# A nanobody on the helical face of a Shimia DUF6455 protein

An aspartate stands out from one helix of our target, its negative charge right beside a patch of greasy side chains. The target is a DUF6455 family protein from Shimia, possibly a single domain of it, and the binder is a nanobody of 122 residues. Every structure and outcome here comes from computation, so treat them as informed guesses rather than measurements.

Target: MKFFKKIDAHGDLVEQMSDKVGVKWRKLLSDRPELAGKYRGAVMTCTHCRSVKDCKGWLAEHESAAEAPDYCLNRALLGKLAEC

Starting nanobody: EVQLQASGGGLVQAGGSLRLSCAASGSIFLRYSVAWYRQSPGKERELVAKSRAGFTEYADSVKGRFTISNDAAKNTVDLQMNSLKPEDTAVYYCNAVRSFRSSPSDKDENVWGQGTQVTVSS

Structure prediction before any mutation:
């Protein structure tokens, strides 16, 4: 699999999970440009996920949630950013 | 919906350099998959470079010579083209895609800029 295809796919998953848990990347990055590294890191971290099928199912079943599922490697990061 | 404007094309000698710029009407940094394509007469449009979340990929024909980069402050995605060859002659287009669905009200975007002509003389 090409590396960039993983980046695109997992970038989309990060966006979807962030939306479900209330992380507003557009506003966060506008207000705090230094968070660009966190966004890039979240995408890379997500490419190492071994639970993509469970993640896609969870995203399809939840309109919103207080926190990401247990297996999400970005759970702690997204939890912290959602407090903002 | 974002709008894109490509610029920076022109005539240059082989071995020379040009910098193309794709200006966006809103932020396309990080969260969009942004690409440069090119099309020569009689050929299909081909991918030159892609960027998403600061990661990049290049066509084999341009690796080591072209660099895609982002300027978040200016809302531009640039293509630095070095060591230009006559076969790089083409109309260059920028493209930005945001394709994710988290709710029925989300809208995918697939936007193209106007082309900018690059001509490399031998």
């Amino acid at each position: 699999m090409k590396f960039f295809k993983k980046i695109d796919a997992h970038g989309d998953l990060v966006e979807q999970m962030s939306d479900k848990v209330g992380v507003k990347w557009r506003k966060l990055l506008s207000d705090r440009p230094e968070l660009a590294g966190k966004y890039r890191g979240a995408v890379m971290t997500c490419t190492h996920c071994r639970s993509v099928k469970d993640c896609k199912g969870w995203l399809a079943e939840h309109e919103s949630a207080a926190e990401a599922p247990d297996y999400c490697l970005n759970r702690a990061l997204l939890g912290k950013l959602a407090e903002c | 919906e974002v709008q894109l404007q490509a610029s920076g094309g022109g005539l240059v000698q082989a071995g020379g350099s040009l910098r193309l710029s794709c200006a966006a009407s809103g932020s396309i940094f990080l969260r969009y998959s942004v690409a440069w394509y090119r099309q020569s007469p009689g050929k299909e449009r081909e991918l030159v470079a892609k960027s998403r979340a600061g990661f990049t990929e290049y066509a084999d024909s341009v690796k080591g010579r072209f660099t895609i980069s982002n300027d978040a402050a200016k809302n531009t995605v640039d293509l630095q083209m070095n060591s230009l060859k006559p076969e790089d002659t083409a109309v260059y287009y920028c493209n930005a895609v945001r394709s994710f669905r988290s709710s029925p009200s989300d809208k995918d975007e697939n936007v193209w800029g106007q082309g900018t002509q690059v001509t490399v003389s031998s």

Numbering runs sequentially along each chain, without an antibody scheme. Our aspartate is the target's D8, followed along its helix by the acidic D12, E15 and D19. The greasy patch includes the target's F3, F4, I7 and M44.

The nanobody approaches with all three loops. CDR1 reaches around the target's L29 and Y39, CDR2 covers the greasy patch and D8, and CDR3 lies along the acidic stripe. At each step we mutate the best design so far, the incumbent, and compare the variant with it.

## T to I at position 56, S to D at position 102

With I at 56 and D at 102, predicted binding is reduced. The binder's S102 hydrogen-bonds to the target's D19 and, through its backbone, to K20; D102 holds no steady contact. A carboxylate near D19 may be repelled, although the pair prevents us from assigning blame. Position 56 only grazes the target's F4 either way.

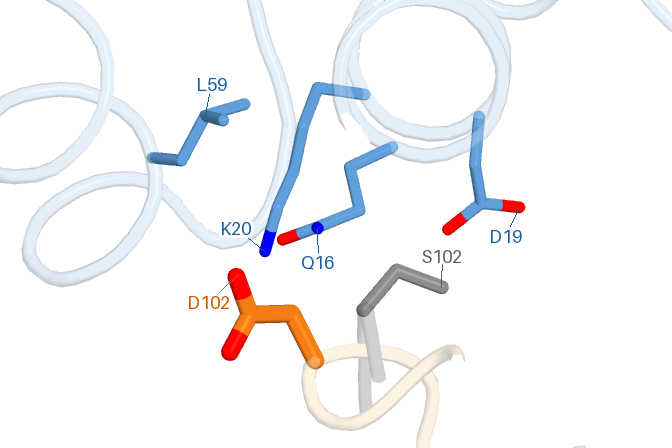
S to D at position 102 near the target's D19 and K20, with the old side chain gray, the new one orange and target residues blue. Dashes in these pictures mark polar contacts in a single prediction; the text goes by what most predictions agree on, which may be fewer bonds.

## F to L at position 100

Changing F to L in CDR3 gives weaker predicted binding. The ring of F100 rests against the target's D12 and E15, whereas leucine finds no lasting contact. Both are hydrophobic, so reach and a flat shape probably matter here.

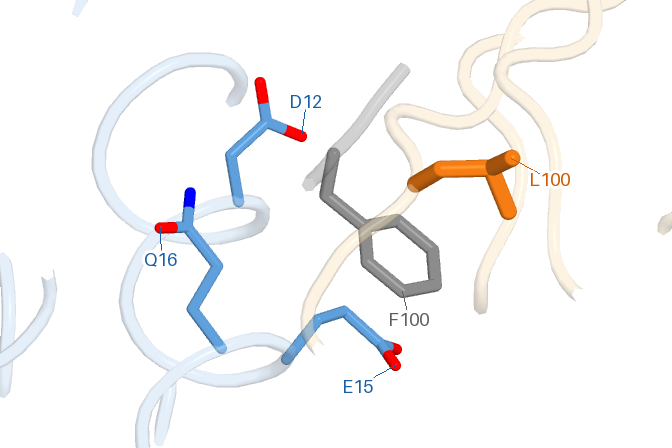
F to L at position 100, with the target's D12, E15 and Q16.

## L to F at position 30, G to R at position 54

We put F at 30 and R at 54, and the predicted effect is strongly negative. In the incumbent, L30 nestles against the target's L29, A36 and Y39, and the backbone of G54 hydrogen-bonds to the target's R40. The variant cannot be placed reliably. A ring might crowd the first site, or an arginine might repel R40.

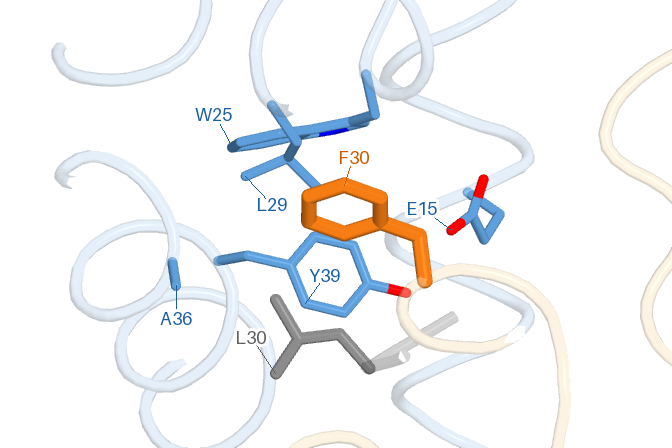
L to F at position 30, overlaid near the target's L29, A36 and Y39.

## S to M at position 51, S to V at position 102

With M at 51 and V at 102, predicted binding is improved. V102 trades serine's hydrogen bonds for packing against the target's E15 and D19, whose carbon stems can support a small hydrophobic group. Position 51 only brushes the target's F4, before and after.

Elsewhere, the binder's S99 gains a hydrogen bond to D12, while its K50 loses a salt bridge to D8. The valine offers the more visible explanation, but neither mutation is tested alone. Both go forward in the new incumbent.

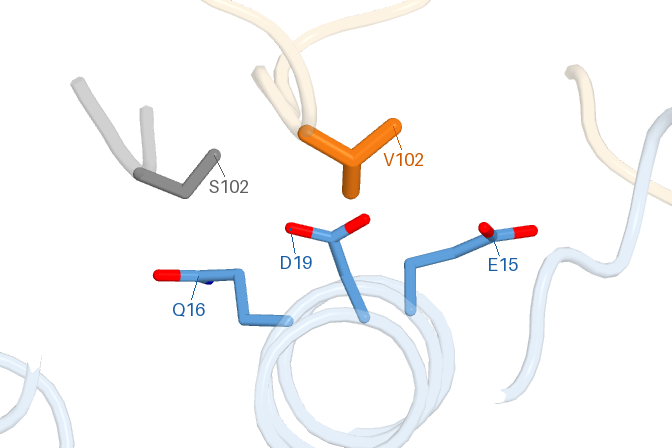
S to V at position 102, with the designs overlaid beside the target's E15, Q16 and D19.

## F to W at position 55, V to P at position 102

Next come W at 55 and P at 102, and predicted binding is much weaker. F55, in CDR2, sits among the target's F3, I7, R40 and M44. Tryptophan keeps those neighbors and adds F4, but the binder's A53 loses its packing on Y39 and V43, and G54 its bond to R40. Proline leaves E15 and D19 for the target's L59. A bulkier ring, a stiffer loop or both could be shifting the fit.

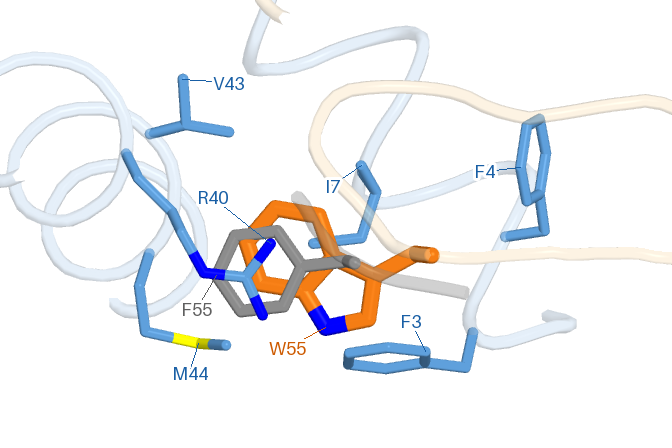
F to W at position 55 among the target's F3, F4, I7, R40 and M44.

## S to F at position 33, V to I at position 102

F at 33 together with I at 102 sharply reduces predicted binding, and no dependable complex emerges. The incumbent's S33 hydrogen-bonds to the target's D8, which a phenyl ring cannot do. Isoleucine only lengthens the valine that lies on E15 and D19, so the ring is my first suspect, though that is an inference.

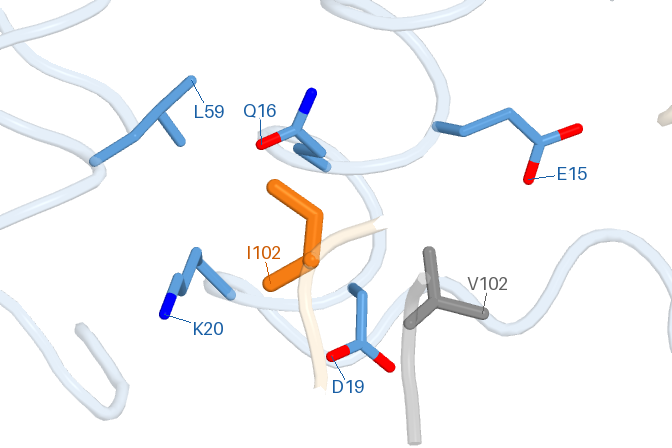
V to I at position 102, overlaid near the target's E15, Q16 and D19.

## R to I at position 52

Replacing R with I at 52 has a large negative predicted effect. Look at what this CDR2 arginine does: it lies along the target's F4, I7 and G11, forms salt bridges with D8 and D12, and hydrogen-bonds to the backbone of D8. Isoleucine is short and uncharged, and the variant has no trustworthy pose. R52 seems to tie the greasy and acidic parts of the site together.

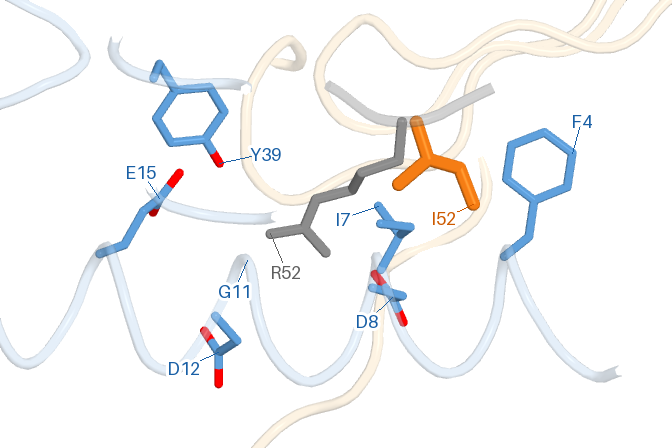
R to I at position 52, with the target's F4, I7, D8, G11 and D12.

## L to F at position 30, A to E at position 53

When F at 30 is paired with E at 53, predicted binding falls steeply, and the nanobody's placement becomes uncertain. The incumbent's A53 tucks against the target's Y39 and V43, with its backbone bonded to R40. Glutamate would bring bulk and charge into that nonpolar spot. The ring again replaces L30 beside the target's L29 and Y39, but never appears alone, so its share is unknown.

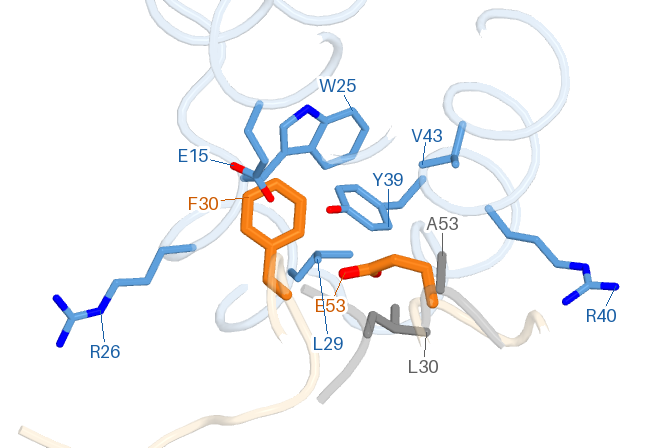
L to F at position 30 and A to E at position 53, overlaid near the target's L29, Y39, R40 and V43.

## S to N at position 33

For S to N at 33, the predicted effect is negative. Asparagine keeps the hydrogen bond to the target's D8 and adds packing on F4, while the binder's S99 loses its bond to D12. These contacts do not clearly explain the decline.

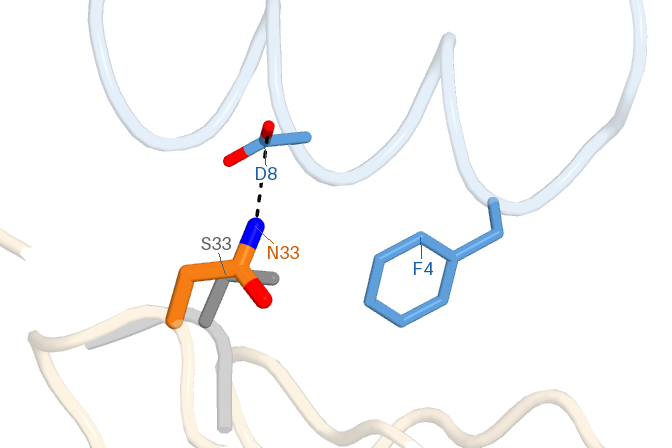
S to N at position 33 beside the target's F4 and D8.

## F to N at position 100

Asparagine at 100 leaves predicted binding far weaker. The ring's packing on the target's D12 and E15 is gone, and N100 merely skims Q16. The binder's V102 also slips off E15, although K50 regains its salt bridge to D8. The ring may help seat this whole stretch of CDR3.

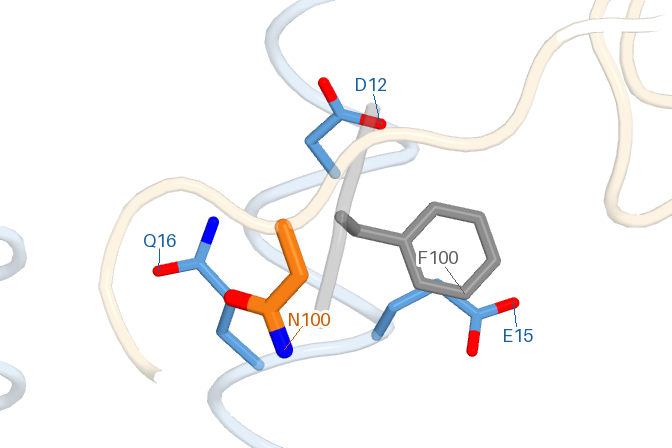
F to N at position 100, with the target's D12, E15 and Q16.

## R to I at position 52, S to K at position 99

With I at 52 and K at 99, predicted binding is greatly reduced, and again there is no reliable pose. We give up the R52 salt bridges to the target's D8 and D12, and replace the serine that bonds to D12. Isoleucine alone does similar damage, so we learn only that this lysine does not rescue it.

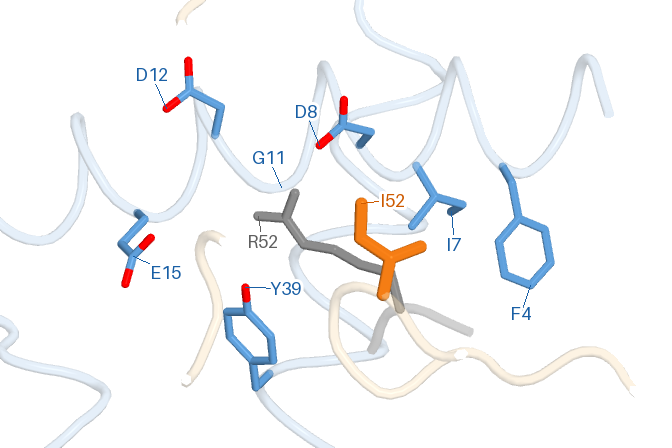
R to I at position 52, shown against the target's I7, D8, G11 and D12.

## F to R at position 100

Arginine at 100 weakens predicted binding. You might expect it to pair with the target's D12 or E15, where the ring lies, but it settles on neither. The binder's S99 loses D12, V102 loses D19, and R52 loses its bond to the D8 backbone, though K50 recovers its salt bridge. Complementary charge apparently needs the right geometry too.

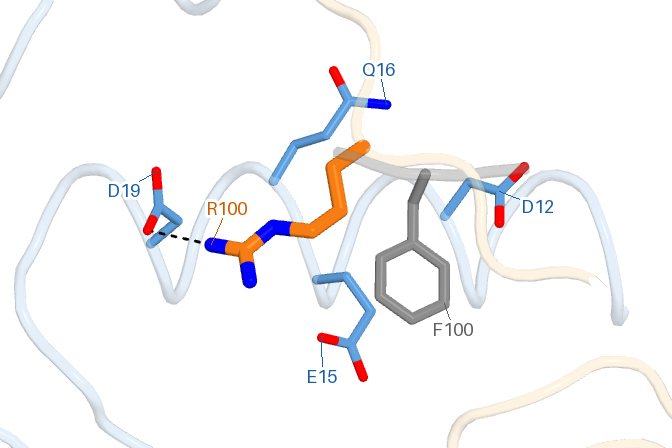
F to R at position 100 near the target's D12, E15, Q16 and D19.

## S to K at position 33

Lysine at 33 makes predicted binding stronger. Where serine offers a hydrogen bond to the target's D8, K33 forms a salt bridge and packs against both D8 and F4. The binder's S99 loses its bond to D12. Asparagine also reaches F4 and costs that same bond, so lysine's charge and length are the likely difference. K33 joins M51 and V102 in the incumbent.

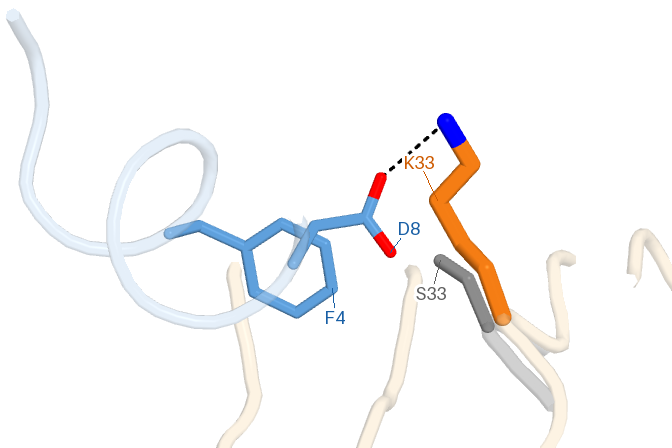
S to K at position 33 beside the target's F4 and D8.

## R to K at position 52, F to K at position 55

Lysines at both 52 and 55 have a heavily negative predicted effect, leaving no convincing complex. K52 keeps the charge but lacks the branched tip with which arginine reaches the target's D8, D12 and the G11 backbone. K55 puts a charge where a ring meets F3, I7, R40 and M44. Either could be responsible.

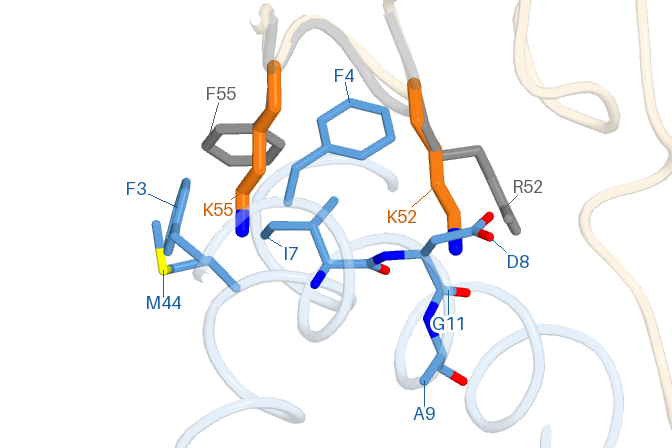
R to K at position 52 and F to K at position 55, overlaid near the target's F3, I7, D8 and M44.

## A to Q at position 53

A single change, A to Q at 53, reduces predicted binding drastically. The methyl group of A53 fits against the target's Y39 and V43; with glutamine, the nanobody cannot be positioned with confidence. Glutamine is neutral, which suggests that size or polarity is enough to upset this spot.

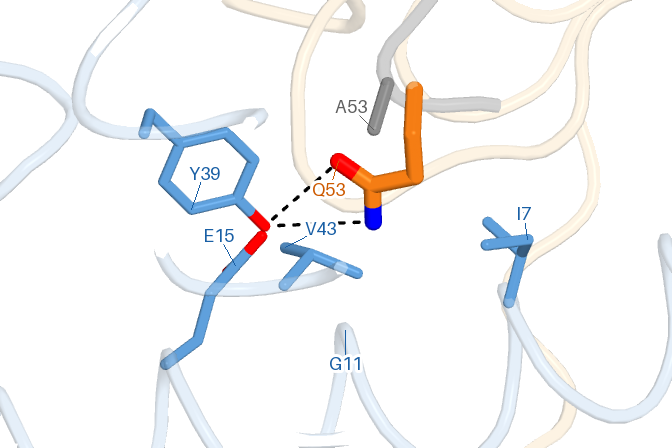
A to Q at position 53, with the target's I7, Y39 and V43.

## F to L at position 55

With leucine at 55, predicted binding is much reduced. L55 keeps the target's F3 and I7 and picks up F4, but no longer reaches R40 or M44. The binder's A53 also loses Y39, and V102 loses E15. Gains elsewhere, including S99 bonding to D12, do not compensate. The phenyl ring probably matters because it spans two helices.

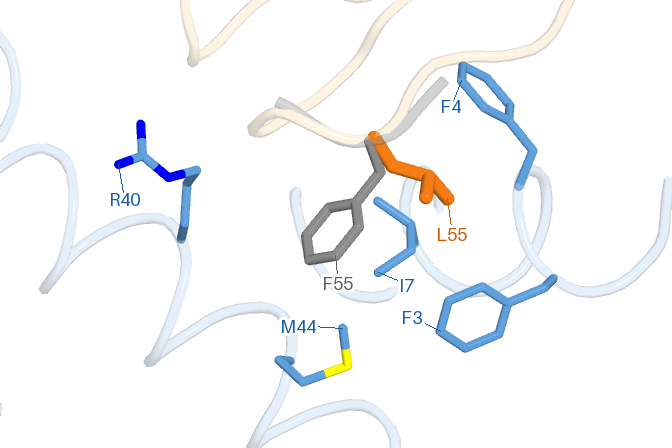
F to L at position 55 among the target's F3, F4, I7, R40 and M44.

## S to T at position 99

Threonine at 99 leaves predicted binding essentially unchanged. In this incumbent S99 hardly meets the target's D12, and T99 is no different. The binder's R52 loses its bond to the G11 backbone at no evident cost. We keep serine.

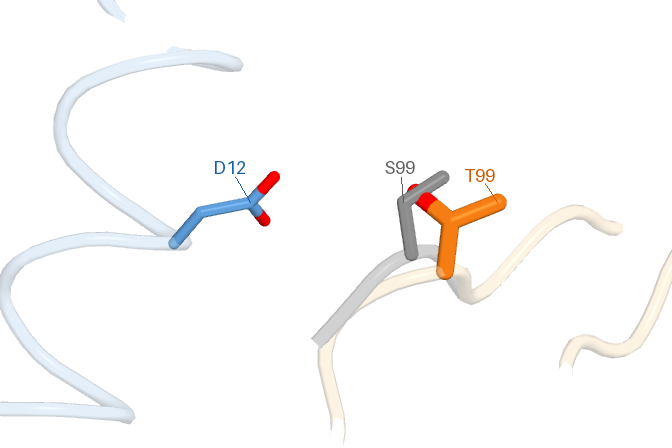
S to T at position 99 beside the target's D12.

## F to W at position 55, F to R at position 100

Combining W at 55 with R at 100 gives a negative predicted effect. Tryptophan retains the ring's contacts and adds the target's V43, while the binder's A53 again loses Y39 and V43, perhaps nudged aside. R100 makes no stable contact, and V102 leaves E15. Arginine alone reduces predicted binding in an earlier incumbent, so we cannot pin this on tryptophan.

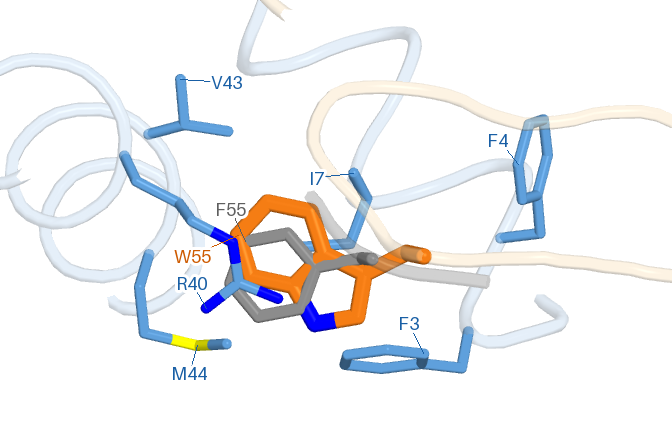
F to W at position 55, with the target's F3, I7, R40, V43 and M44.

## F to G at position 55

Glycine at 55 makes predicted binding far weaker, with no credible pose. Nothing remains to cover the target's F3, I7, R40 and M44, and the loop probably becomes more flexible. As with leucine, giving up the ring is costly.

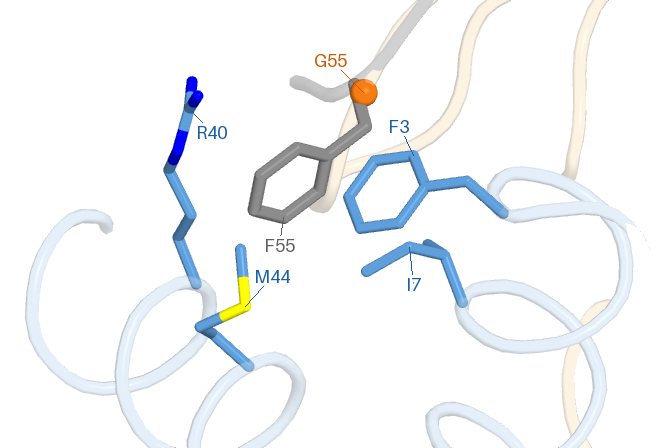
F to G at position 55, overlaid near the target's F3, I7, R40 and M44.

## The final design

The best design overall carries S to K at position 33, S to M at position 51 and S to V at position 102. Its predicted binding is far stronger than at the start, and its interface is modelled with confidence.

Final nanobody: EVQLQASGGGLVQAGGSLRLSCAASGSIFLRYKVAWYRQSPGKERELVAKMRAGFTEYADSVKGRFTISNDAAKNTVDLQMNSLKPEDTAVYYCNAVRSFRVSPSDKDENVWGQGTQVTVSS

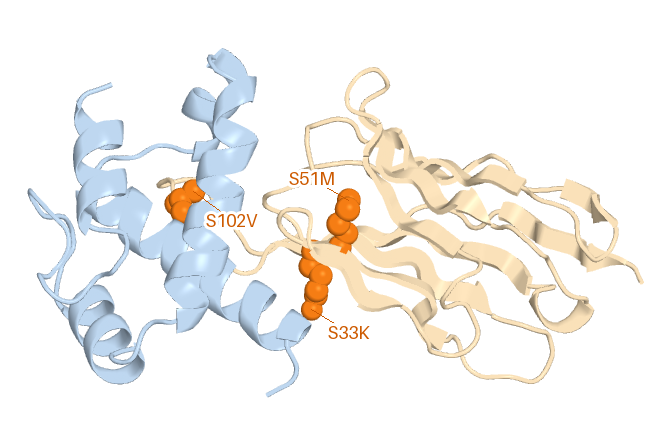
The whole final complex, with the target pale blue, the binder pale orange and the side chains that differ from the start as orange spheres.

So what does this target want? The predictions favor positive charge aimed at its D8, from lysine at binder position 33 and arginine at 52, which also reaches D12. They favor phenylalanine at 55, bridging the target's F3 and I7 to R40 and M44, and a small alanine at 53 against Y39 and V43. Along the acidic stripe they favor packing, with phenylalanine at 100 and, less certainly, valine at 102 alongside M51. The binder's L30 and R31 hold the edge near the target's L29, though neither is tested alone.

The predictions argue against a short hydrophobic residue at 52, long polar side chains at 53, and smaller residues at 55 or 100. Above all, they caution against adding positive charge simply because the surface is acidic: it helps at 33, where it meets a partner, and hurts at 100, where it displaces a well-seated ring.